# Shaping a nanobody against a fungal phosphoesterase domain protein

A lone aspartate stands out in this binding site, the only acid on a surface made mostly of hydrophobic and aromatic strand residues. The target is a calcineurin-like phosphoesterase domain-containing protein from Physalacriaceae, possibly just one domain of it.

Target sequence: MADEYIHLATEHGPIHYQLVGVVYFGHSHFTSRYIDPSGTVWFNDGMVQGRRAAHEGHISNLNMLKDPTGKIPDAFIYRWLAA

Starting nanobody: QVQLVESGGGLVQAGGSLRLSCAVSGRTLSSYNMGWFRQAPGKEREFVAGITPVDGRTYVADSAKGRFTISRDNAKNSVYLQMDSLKPEDTALYYCAATRLLIIGRRFYEALMDYWGQGTQVTVSS

Structure prediction before any mutation:
Amino acid sequence: MADEYIHLATEHGPIHYQLVGVVYFGHSHFTSRYIDPSGTVWFNDGMVQGRRAAHEGHISNLNMLKDPTGKIPDAFIYRWLAA
Amino acid sequence: QVQLVESGGGLVQAGGSLRLSCAVSGRTLSSYNMGWFRQAPGKEREFVAGITPVDGRTYVADSAKGRFTISRDNAKNSVYLQMDSLKPEDTALYYCAATRLLIIGRRFYEALMDYWGQGTQVTVSS
């Protein structure tokens, strides 16, 4: 299970991260999920926005370790939470 | 707002070494994921190595594993790529890139990078 939040200690104080994306790979093809601040997950075929993302539901109800097409995670993407 | 300037490229014989530098200005690099990408003539730009901002975790592409080492010096606001045991297939334009995103996986993706340098040429002769 990917952690939805990451907390790191640094020499400049703590840094907090929130999961915002997952890149999936299988059969020579990438897919991705975006997670908005409310935890709503959207599915996209590919890495680059170029078509409408499909709504999937809340992250708490989804298996983030396998996308809708059966691909597995290649990377988890986090954004820095300011303050 | 963030500027990246690569240096240290040049011509080197196969088996040789080079050290690339990426000077970061405008912001401190301590909060950025920093990476190196390369593009050989006629090929797509590919990931070479990356380093995370906090724990200093590094990622190196399979083609460079055991030969290239990425490091950072926060005091000098710079990132380095030490390239050893160079091969002719390492010939490429090498780019420094940065993002505030934390990427946990096997590599960094160029689509996720926010800032790019202009590149420095590395040419490895046989």
């Amino acid at each position: 299970m990917a952690d939805e939040y990451i907390h790191l200690a640094t020499e400049h104080g703590p840094i907090h991260y929130q999961l915002v994306g997952v890149v999936y790979f299988g059969h020579s093809h990438f897919t991705s999920r975006y997670i908005d601040p409310s935890g709503t997950v959207w599915f996209n075929d590919g890495m680059v926005q170029g078509r409408r993302a499909a709504h999937e539901g809340h992250i708490s109800n989804l298996n983030m370790l396998k996308d809708p097409t059966g691909k597995i995670p290649d990377a988890f993407i986090y954004r820095w939470l300011a303050a | 707002q963030v500027q990246l300037v690569e240096s240290g490229g040049g011509l080197v014989q196969a088996g040789g070494s080079l050290r690339l530098s990426c000077a970061v200005s405008g912001r401190t690099l301590s909060s950025y994921n920093m990476g190196w990408f390369r593009q050989a003539p006629g090929k797509e730009r590919e990931f070479v190595a990356g380093i995370t901002p906090v724990d200093g975790r590094t990622y190196v592409a399979d083609s460079a594993k055991g030969r290239f080492t990425i490091s950072r010096d926060n005091a000098k606001n710079s990132v380095y790529l030490q390239m050893d045991s160079l091969k002719p297939e390492d010939t490429a334009l090498y780019y420094c890139a940065a993002t505030r995103l934390l990427i946990i996986g096997r590599r960094f993706y160029e689509a996720l990078m926010d800032y790019w340098g202009q590149g420095t040429q590395v040419t490895v002769s046989s």

All structures and outcomes here are model predictions, and none has been checked by experiment. Numbering runs sequentially along each chain, without an antibody scheme.

At the start, the nanobody's CDR3 loop lies along the target strand from Asp74 to Arg79, while CDR1 touches target Trp80 and CDR2 meets target Leu8, Thr10 and Ile15. Each variant changes the nanobody and is compared with the parent, the best design so far.

## The CDR loops and the rim of the site

Q: What does Ser31Tyr + Arg106Pro do to the starting design?

A: The variant is more likely to bind, by the model, and becomes the parent. In CDR1, Tyr31 keeps serine's contact with target Trp80 and also reaches Ile15. In CDR3, Pro106 rests against target Asp74, which arginine only grazed. A broader ring or a stiffer loop could each help.

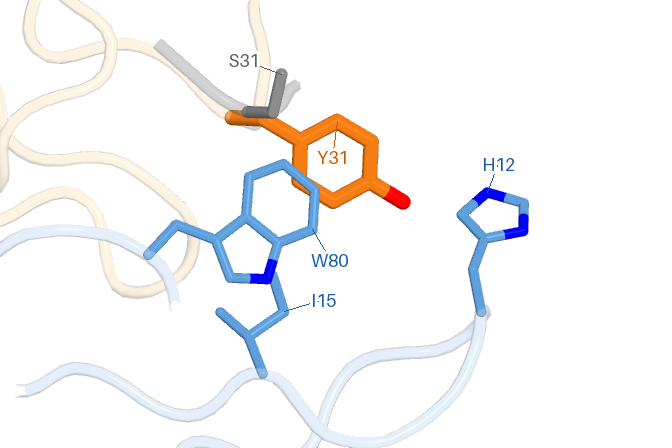
Ser31Tyr beside target His12, Ile15 and Trp80, with the old side chain gray, the new one orange and target residues blue. Dashes in these pictures mark polar contacts in a single prediction; the text follows the consensus of the predictions, so the two can differ.

Q: How does Arg100Glu + Ala111Pro fare in CDR3?

A: The calculation is indifferent, so the parent stays. Position 100 loses its packing on target Trp80, while Pro111 reaches target Met47, where alanine had no lasting contact. Binder Ile103 also settles on target Ile77. Gains and losses may cancel.

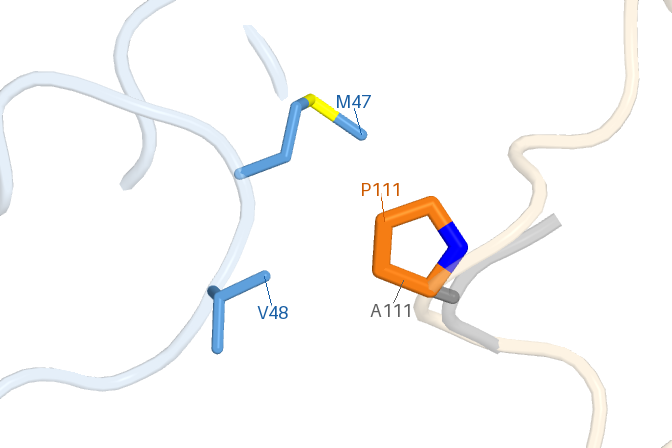
Ala111Pro with target Met47 and Val48.

Q: What happens with Val54Leu + Ile103Phe?

A: The pair is computed to be strongly unfavorable and is dropped. In CDR2, Val54 sits on target Leu8 and Thr10, whereas leucine merely brushes Ile15 and Trp80. Phe103 trades light contact with target Ala75 and Phe76 for packing on Ile77. Either larger side chain may fit poorly.

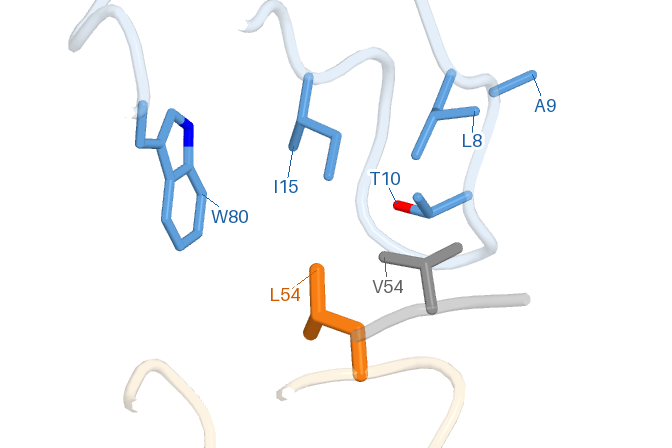
Val54Leu among target Leu8, Thr10, Ile15 and Trp80.

## CDR3 along the Asp74 to Arg79 strand

Q: What is the effect of Gly105Asn + Pro106Ala?

A: The calculation heavily disfavors it. Asn105 presses on target Ala75, which glycine only skimmed, but Ala106 lets go of target Asp74. Glycine permits unusual backbone angles and proline restricts them, so replacing both may distort the turn.

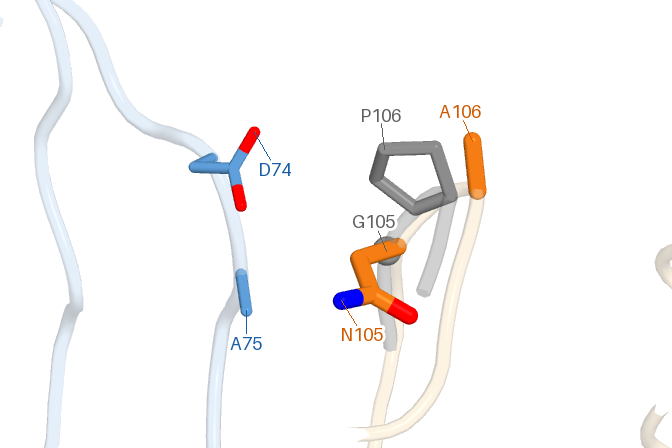
Gly105Asn + Pro106Ala beside target Asp74 and Ala75.

Q: And Pro53Val + Ile104Val + Gly105Ile?

A: This variant is far less likely to bind, by the model, and has no reliable placement. In the parent, Ile104 forms a backbone hydrogen bond with target Phe76 and leans on Tyr78, while Pro53 in CDR2 grazes target Tyr17. Gly105 lies near target Asp74 and Ala75, where branching may be awkward, but no single cause can be identified.

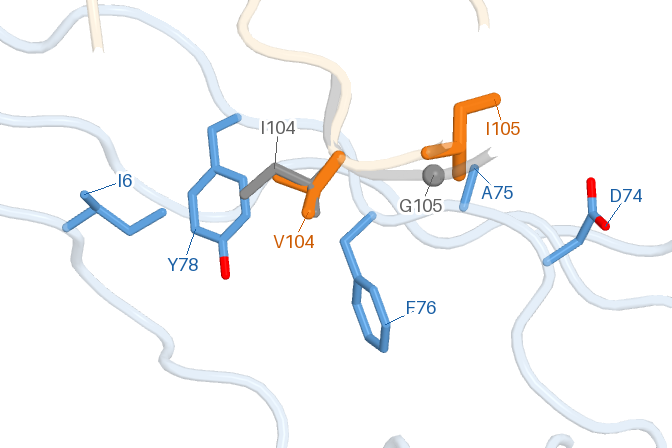
Ile104Val + Gly105Ile with target Ile6, Asp74, Ala75, Phe76 and Tyr78.

Q: How does Leu101Gln + Arg107Lys compare with the parent?

A: It is computed to be much less favorable. Gln101 keeps leucine's contact with target Ile77 but loses Arg79. Lys107 fails to keep arginine's salt bridge with target Asp74, perhaps because the same charge comes with a different reach and shape.

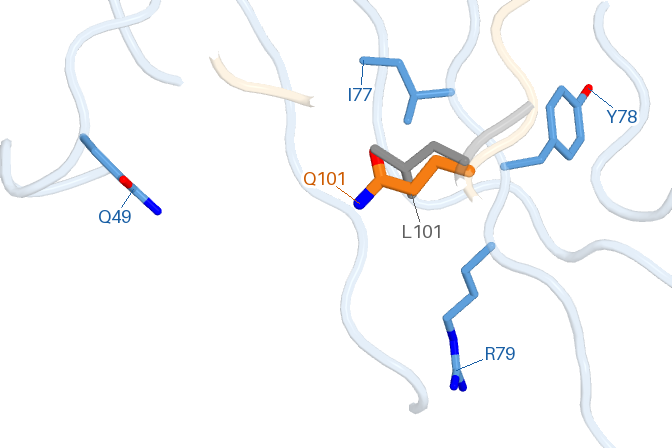
Leu101Gln near target Ile77, Tyr78 and Arg79.

Q: What comes of Ile103Arg + Leu112Gly?

A: The variant is strongly disfavored by the calculation, which cannot position it with confidence. Glycine removes the side chain that covered target Ile77, and arginine puts a charge where Ile103 skimmed target Ala75 and Phe76. Both plausibly suit this nonpolar patch poorly.

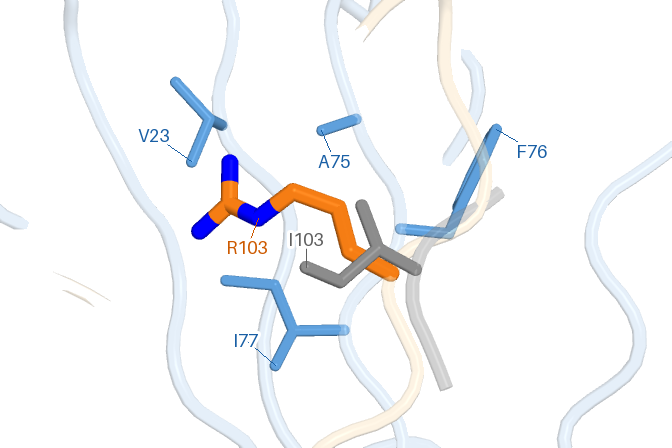
Ile103Arg with target Val23, Ala75, Phe76 and Ile77.

Q: What about Leu101Asp + Leu112Arg?

A: Binding is less likely, by the model. Asp101 turns leucine's packing on target Arg79 into a salt bridge, and both new residues still touch target Ile77, but binder Val54 leaves target Leu8. The ion pair may not repay the cost of placing charges against a hydrophobic residue.

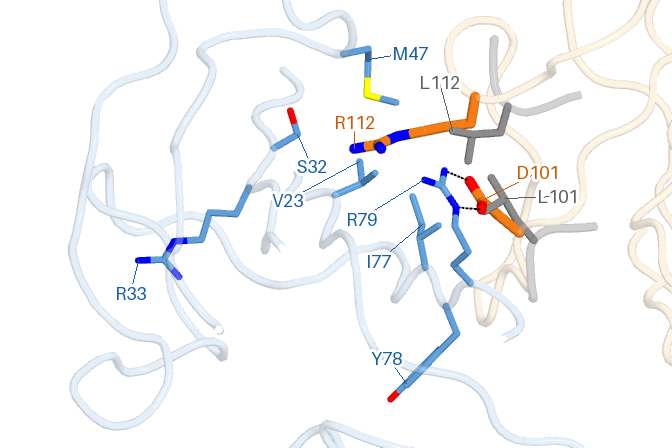
Leu101Asp + Leu112Arg around target Met47, Ile77 and Arg79.

Q: How does Leu102Asp + Pro106Asn + Tyr109Val turn out?

A: It is computed to be highly unfavorable, and no dependable complex emerges. The parent's Leu102 lies on target Tyr17 and Tyr78 and bonds to the latter's backbone, while Pro106 touches target Asp74. Binder Tyr109 covers target Val23, Phe30, Met47 and Ala75 and hydrogen-bonds to Asp74. Burying an acid against aromatic rings is one possible cost among several.

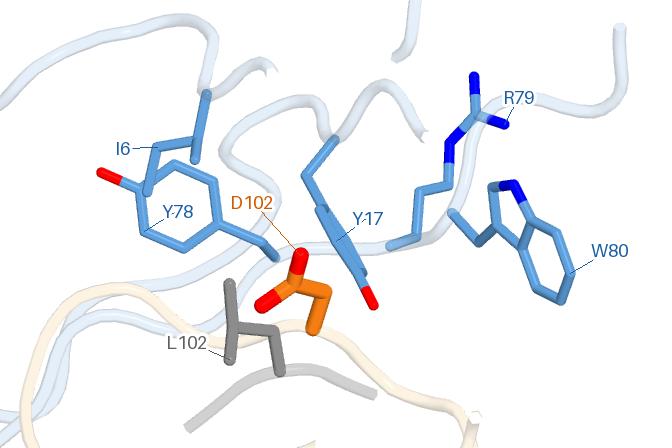
Leu102Asp, laid onto the parent's pose, with target Ile6, Tyr17 and Tyr78.

Q: What does Pro53Ser + Leu101Arg + Pro106Phe do?

A: The calculation disfavors it by a wide margin. Arg101 keeps target Ile77 but loses Arg79, possibly through charge repulsion, and binder Leu102 stops packing on target Tyr78. Phe106 adds a backbone hydrogen bond to target Asp74. Ser53 grazes target Tyr17 as proline did, though it may loosen CDR2.

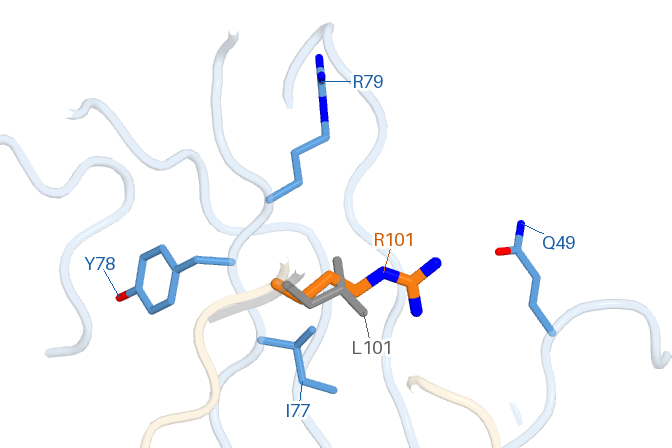
Leu101Arg near target Ile77, Tyr78 and Arg79.

Q: What follows from Gly105Asp + Tyr109Trp?

A: By the model, the variant is much less likely to bind, and its position on the target is uncertain. Asp105 would bring a negative charge near target Asp74, and tryptophan may be too bulky for tyrosine's place by target Val23 and Phe30. Both explanations are tentative.

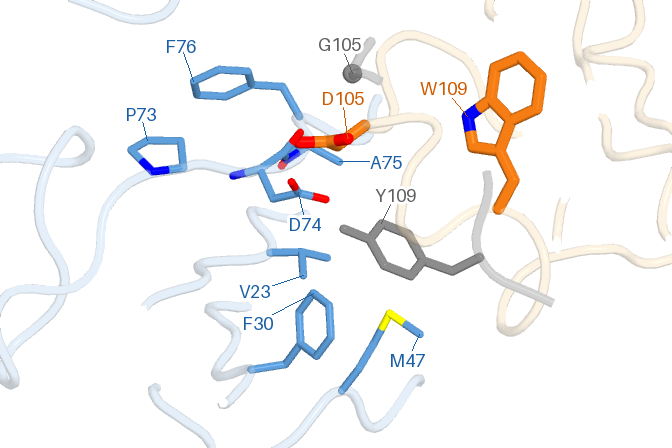
Gly105Asp + Tyr109Trp, laid onto the parent's pose, with target Val23, Phe30, Asp74 and Ala75.

Q: How is Leu102Tyr + Ile104Leu judged?

A: The pair is favored by the calculation and becomes the parent. Tyr102 retains target Tyr17 and Tyr78 and extends to Ile6. Leu104 gives up packing on target Tyr78, but both positions keep their backbone hydrogen bonds. In CDR2, Val54 gains target Ile15 and Asp55 gains target Leu8. Wider coverage with intact strand pairing may explain the result.

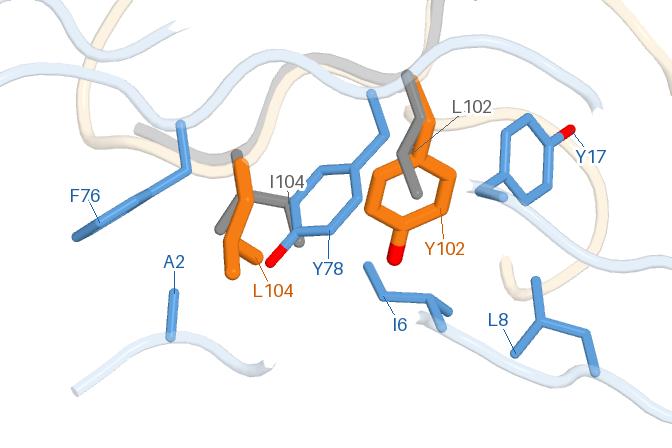
Leu102Tyr + Ile104Leu with target Ile6, Tyr17, Phe76 and Tyr78.

## The surface from Leu8 to Trp80

Q: What is the result of Tyr31Asp + Arg100Thr?

A: The variant is about as likely to bind as the parent, by the model, and is not kept. Asp31 loses tyrosine's contact with target Ile15, and Thr100 leaves target Trp80, only brushing Tyr17. These rim contacts appear dispensable in this parent.

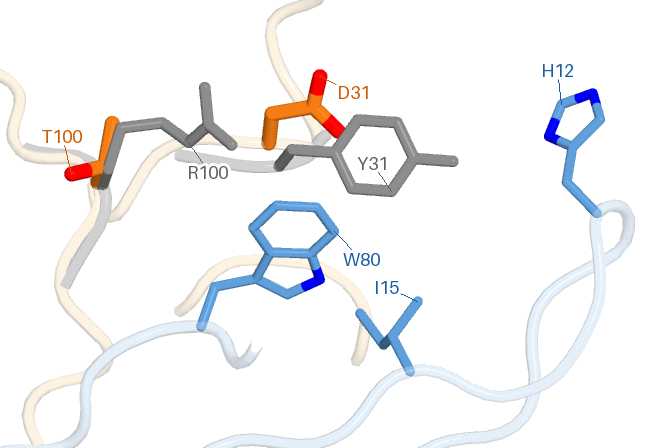
Tyr31Asp + Arg100Thr with target His12, Ile15 and Trp80.

Q: And Pro53Ala + Asp55Ser, both in CDR2?

A: Together they are computed to be very unfavorable. Ala53 skims target Leu8 and Tyr17 as proline did, but Ser55 releases Leu8. Binder Val54 loses target Ile15, while binder Tyr109 gains target Met47. These modest shifts hardly explain so large a drop; proline may be holding the loop in shape.

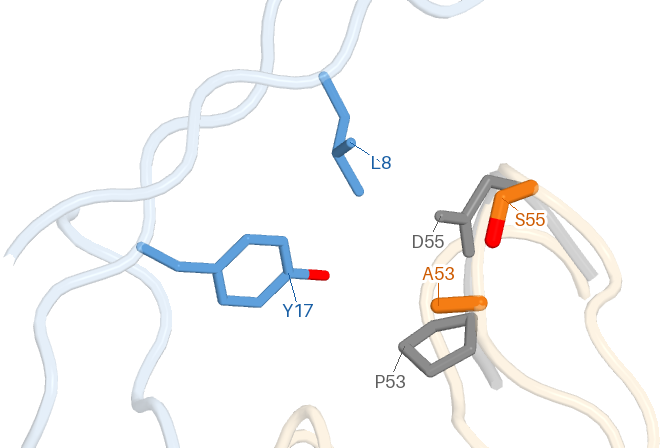
Pro53Ala + Asp55Ser beside target Leu8 and Tyr17.

## The Phe30 and Met47 patch and its neighbors

Q: Where does Arg100Thr + Tyr109Glu leave the design?

A: The calculation has no clear preference, so the parent remains. Glu109 only grazes target Val23 and Phe30, losing tyrosine's packing on Ala75 and hydrogen bond to Asp74. Thr100 again leaves target Trp80, and binder Val54 loses target Ile15. The contacts do not explain why these losses are tolerated.

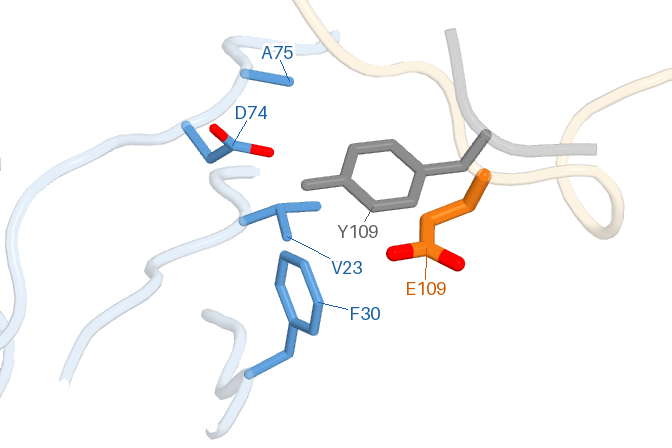
Tyr109Glu with target Val23, Phe30, Asp74 and Ala75.

Q: What happens with Tyr102Leu + Phe108Leu + Ala111Pro?

A: The combination is computed to be favorable and is carried forward. Pro111 reaches target Met47 and Val48, which alanine did not hold. Leu102 gives up target Ile6 but keeps Tyr17 and Tyr78, and position 108 has no lasting contact before or after. Binder Leu104 gains target Tyr78 and binder Tyr109 gains Met47, while the recently added CDR2 contacts disappear. Better cover of the Met47 patch may contribute, though Ala111Pro brought no net gain alongside Arg100Glu.

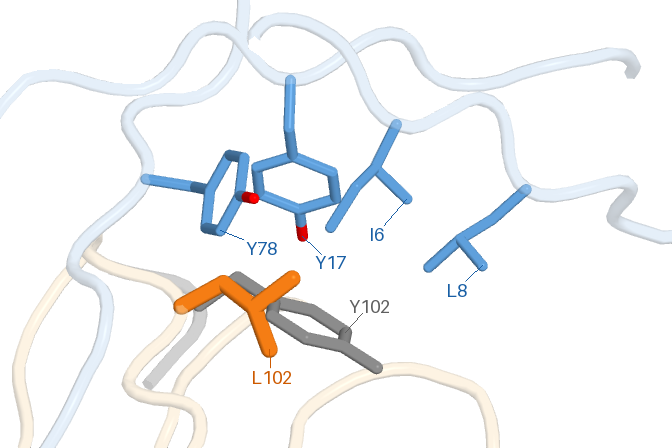
Tyr102Leu with target Ile6, Leu8, Tyr17 and Tyr78.

Q: How does Tyr31Trp + Arg107Tyr perform?

A: It is disfavored by the calculation. Trp31 keeps target Trp80 but loses Ile15, and Tyr107 replaces the salt bridge to target Asp74 with glancing contact. Binder Tyr109 slips off target Phe30 and Met47, and Pro111 also loses Met47. The bridge may help seat this part of CDR3.

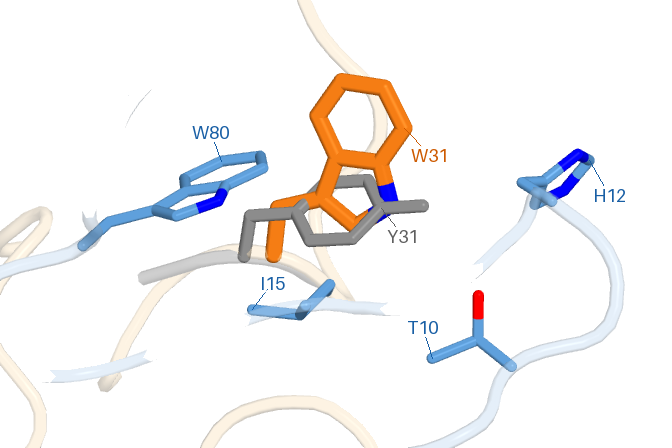
Tyr31Trp among target Thr10, His12, Ile15 and Trp80.

Q: What does Leu101Ile + Pro106Arg bring?

A: It is computed to be roughly neutral and is not adopted. Ile101 holds target Ile77 but not Arg79, and Arg106 exchanges packing on target Asp74 for a backbone hydrogen bond. Binder Pro111 loses target Met47, and Leu112 loses target Ile77. The new bond may offset the thinner packing.

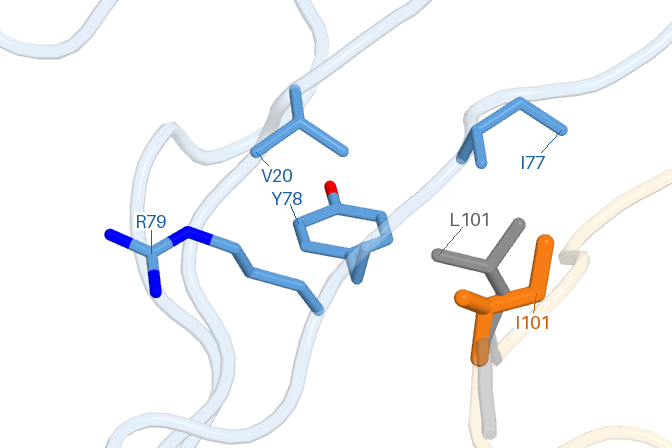
Leu101Ile near target Val20, Ile77, Tyr78 and Arg79.

Q: What is the effect of Pro53Ser + Tyr109Phe?

A: Binding becomes far less likely, by the model. Lacking the hydroxyl, Phe109 loses the hydrogen bond to target Asp74 and also leaves Phe30 and Met47, keeping Val23 and Ala75. Ser53 still grazes target Tyr17, but binder Val54 loses target Thr10. Since glutamate was tolerated at 109, losing Pro53 may matter more.

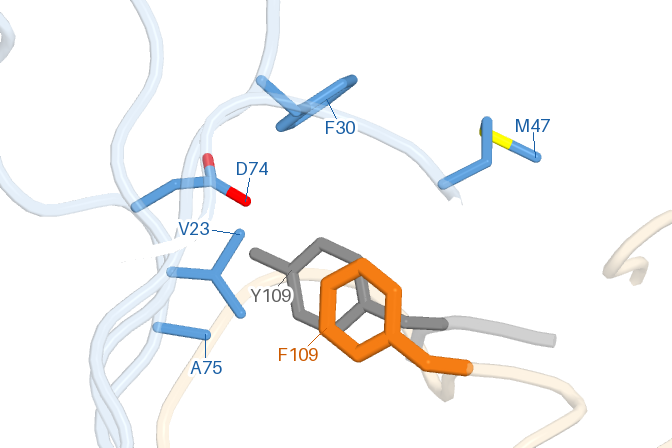
Tyr109Phe with target Val23, Phe30, Met47, Asp74 and Ala75.

## What the target wants from a binder

The best design overall carries Ser31Tyr + Ile104Leu + Arg106Pro + Phe108Leu + Ala111Pro. By the model, it is far more likely to bind than the starting nanobody, and its interface is predicted with confidence.

Final nanobody: QVQLVESGGGLVQAGGSLRLSCAVSGRTLSYYNMGWFRQAPGKEREFVAGITPVDGRTYVADSAKGRFTISRDNAKNSVYLQMDSLKPEDTALYYCAATRLLILGPRLYEPLMDYWGQGTQVTVSS

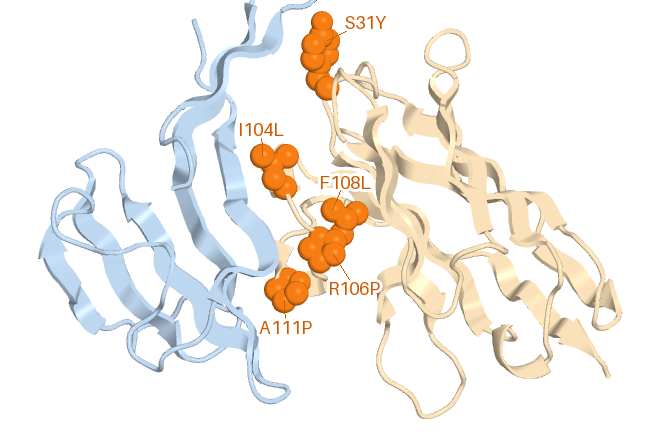
The final complex, with the target pale blue, the binder pale orange and side chains that differ from the start as orange spheres.

The predictions favor a CDR3 whose positions 102 and 104 pair with the backbone of target Tyr78 and Phe76. Leucine or tyrosine suits 102, and leucine or isoleucine suits 104. Aliphatic side chains at binder 101, 103 and 112 cover target Ile77, and Arg107 pairs with target Asp74.

Binder Tyr109 and Pro111 cover the patch around target Met47, although one variant does as well as its parent without that tyrosine. In CDR2, compact Val54 fits against target Leu8 and Thr10. Binder positions 31 and 100 appear more forgiving, and 106 accepts proline or arginine.

The calculations argue against charges around target Ile77, even with a new salt bridge, and against replacing binder Arg107. They also favor keeping binder Pro53 and Gly105, which hardly touch the target yet may shape their loops: every variant that replaces either fares far worse. Because changes always come in groups, these preferences for single positions remain inferences.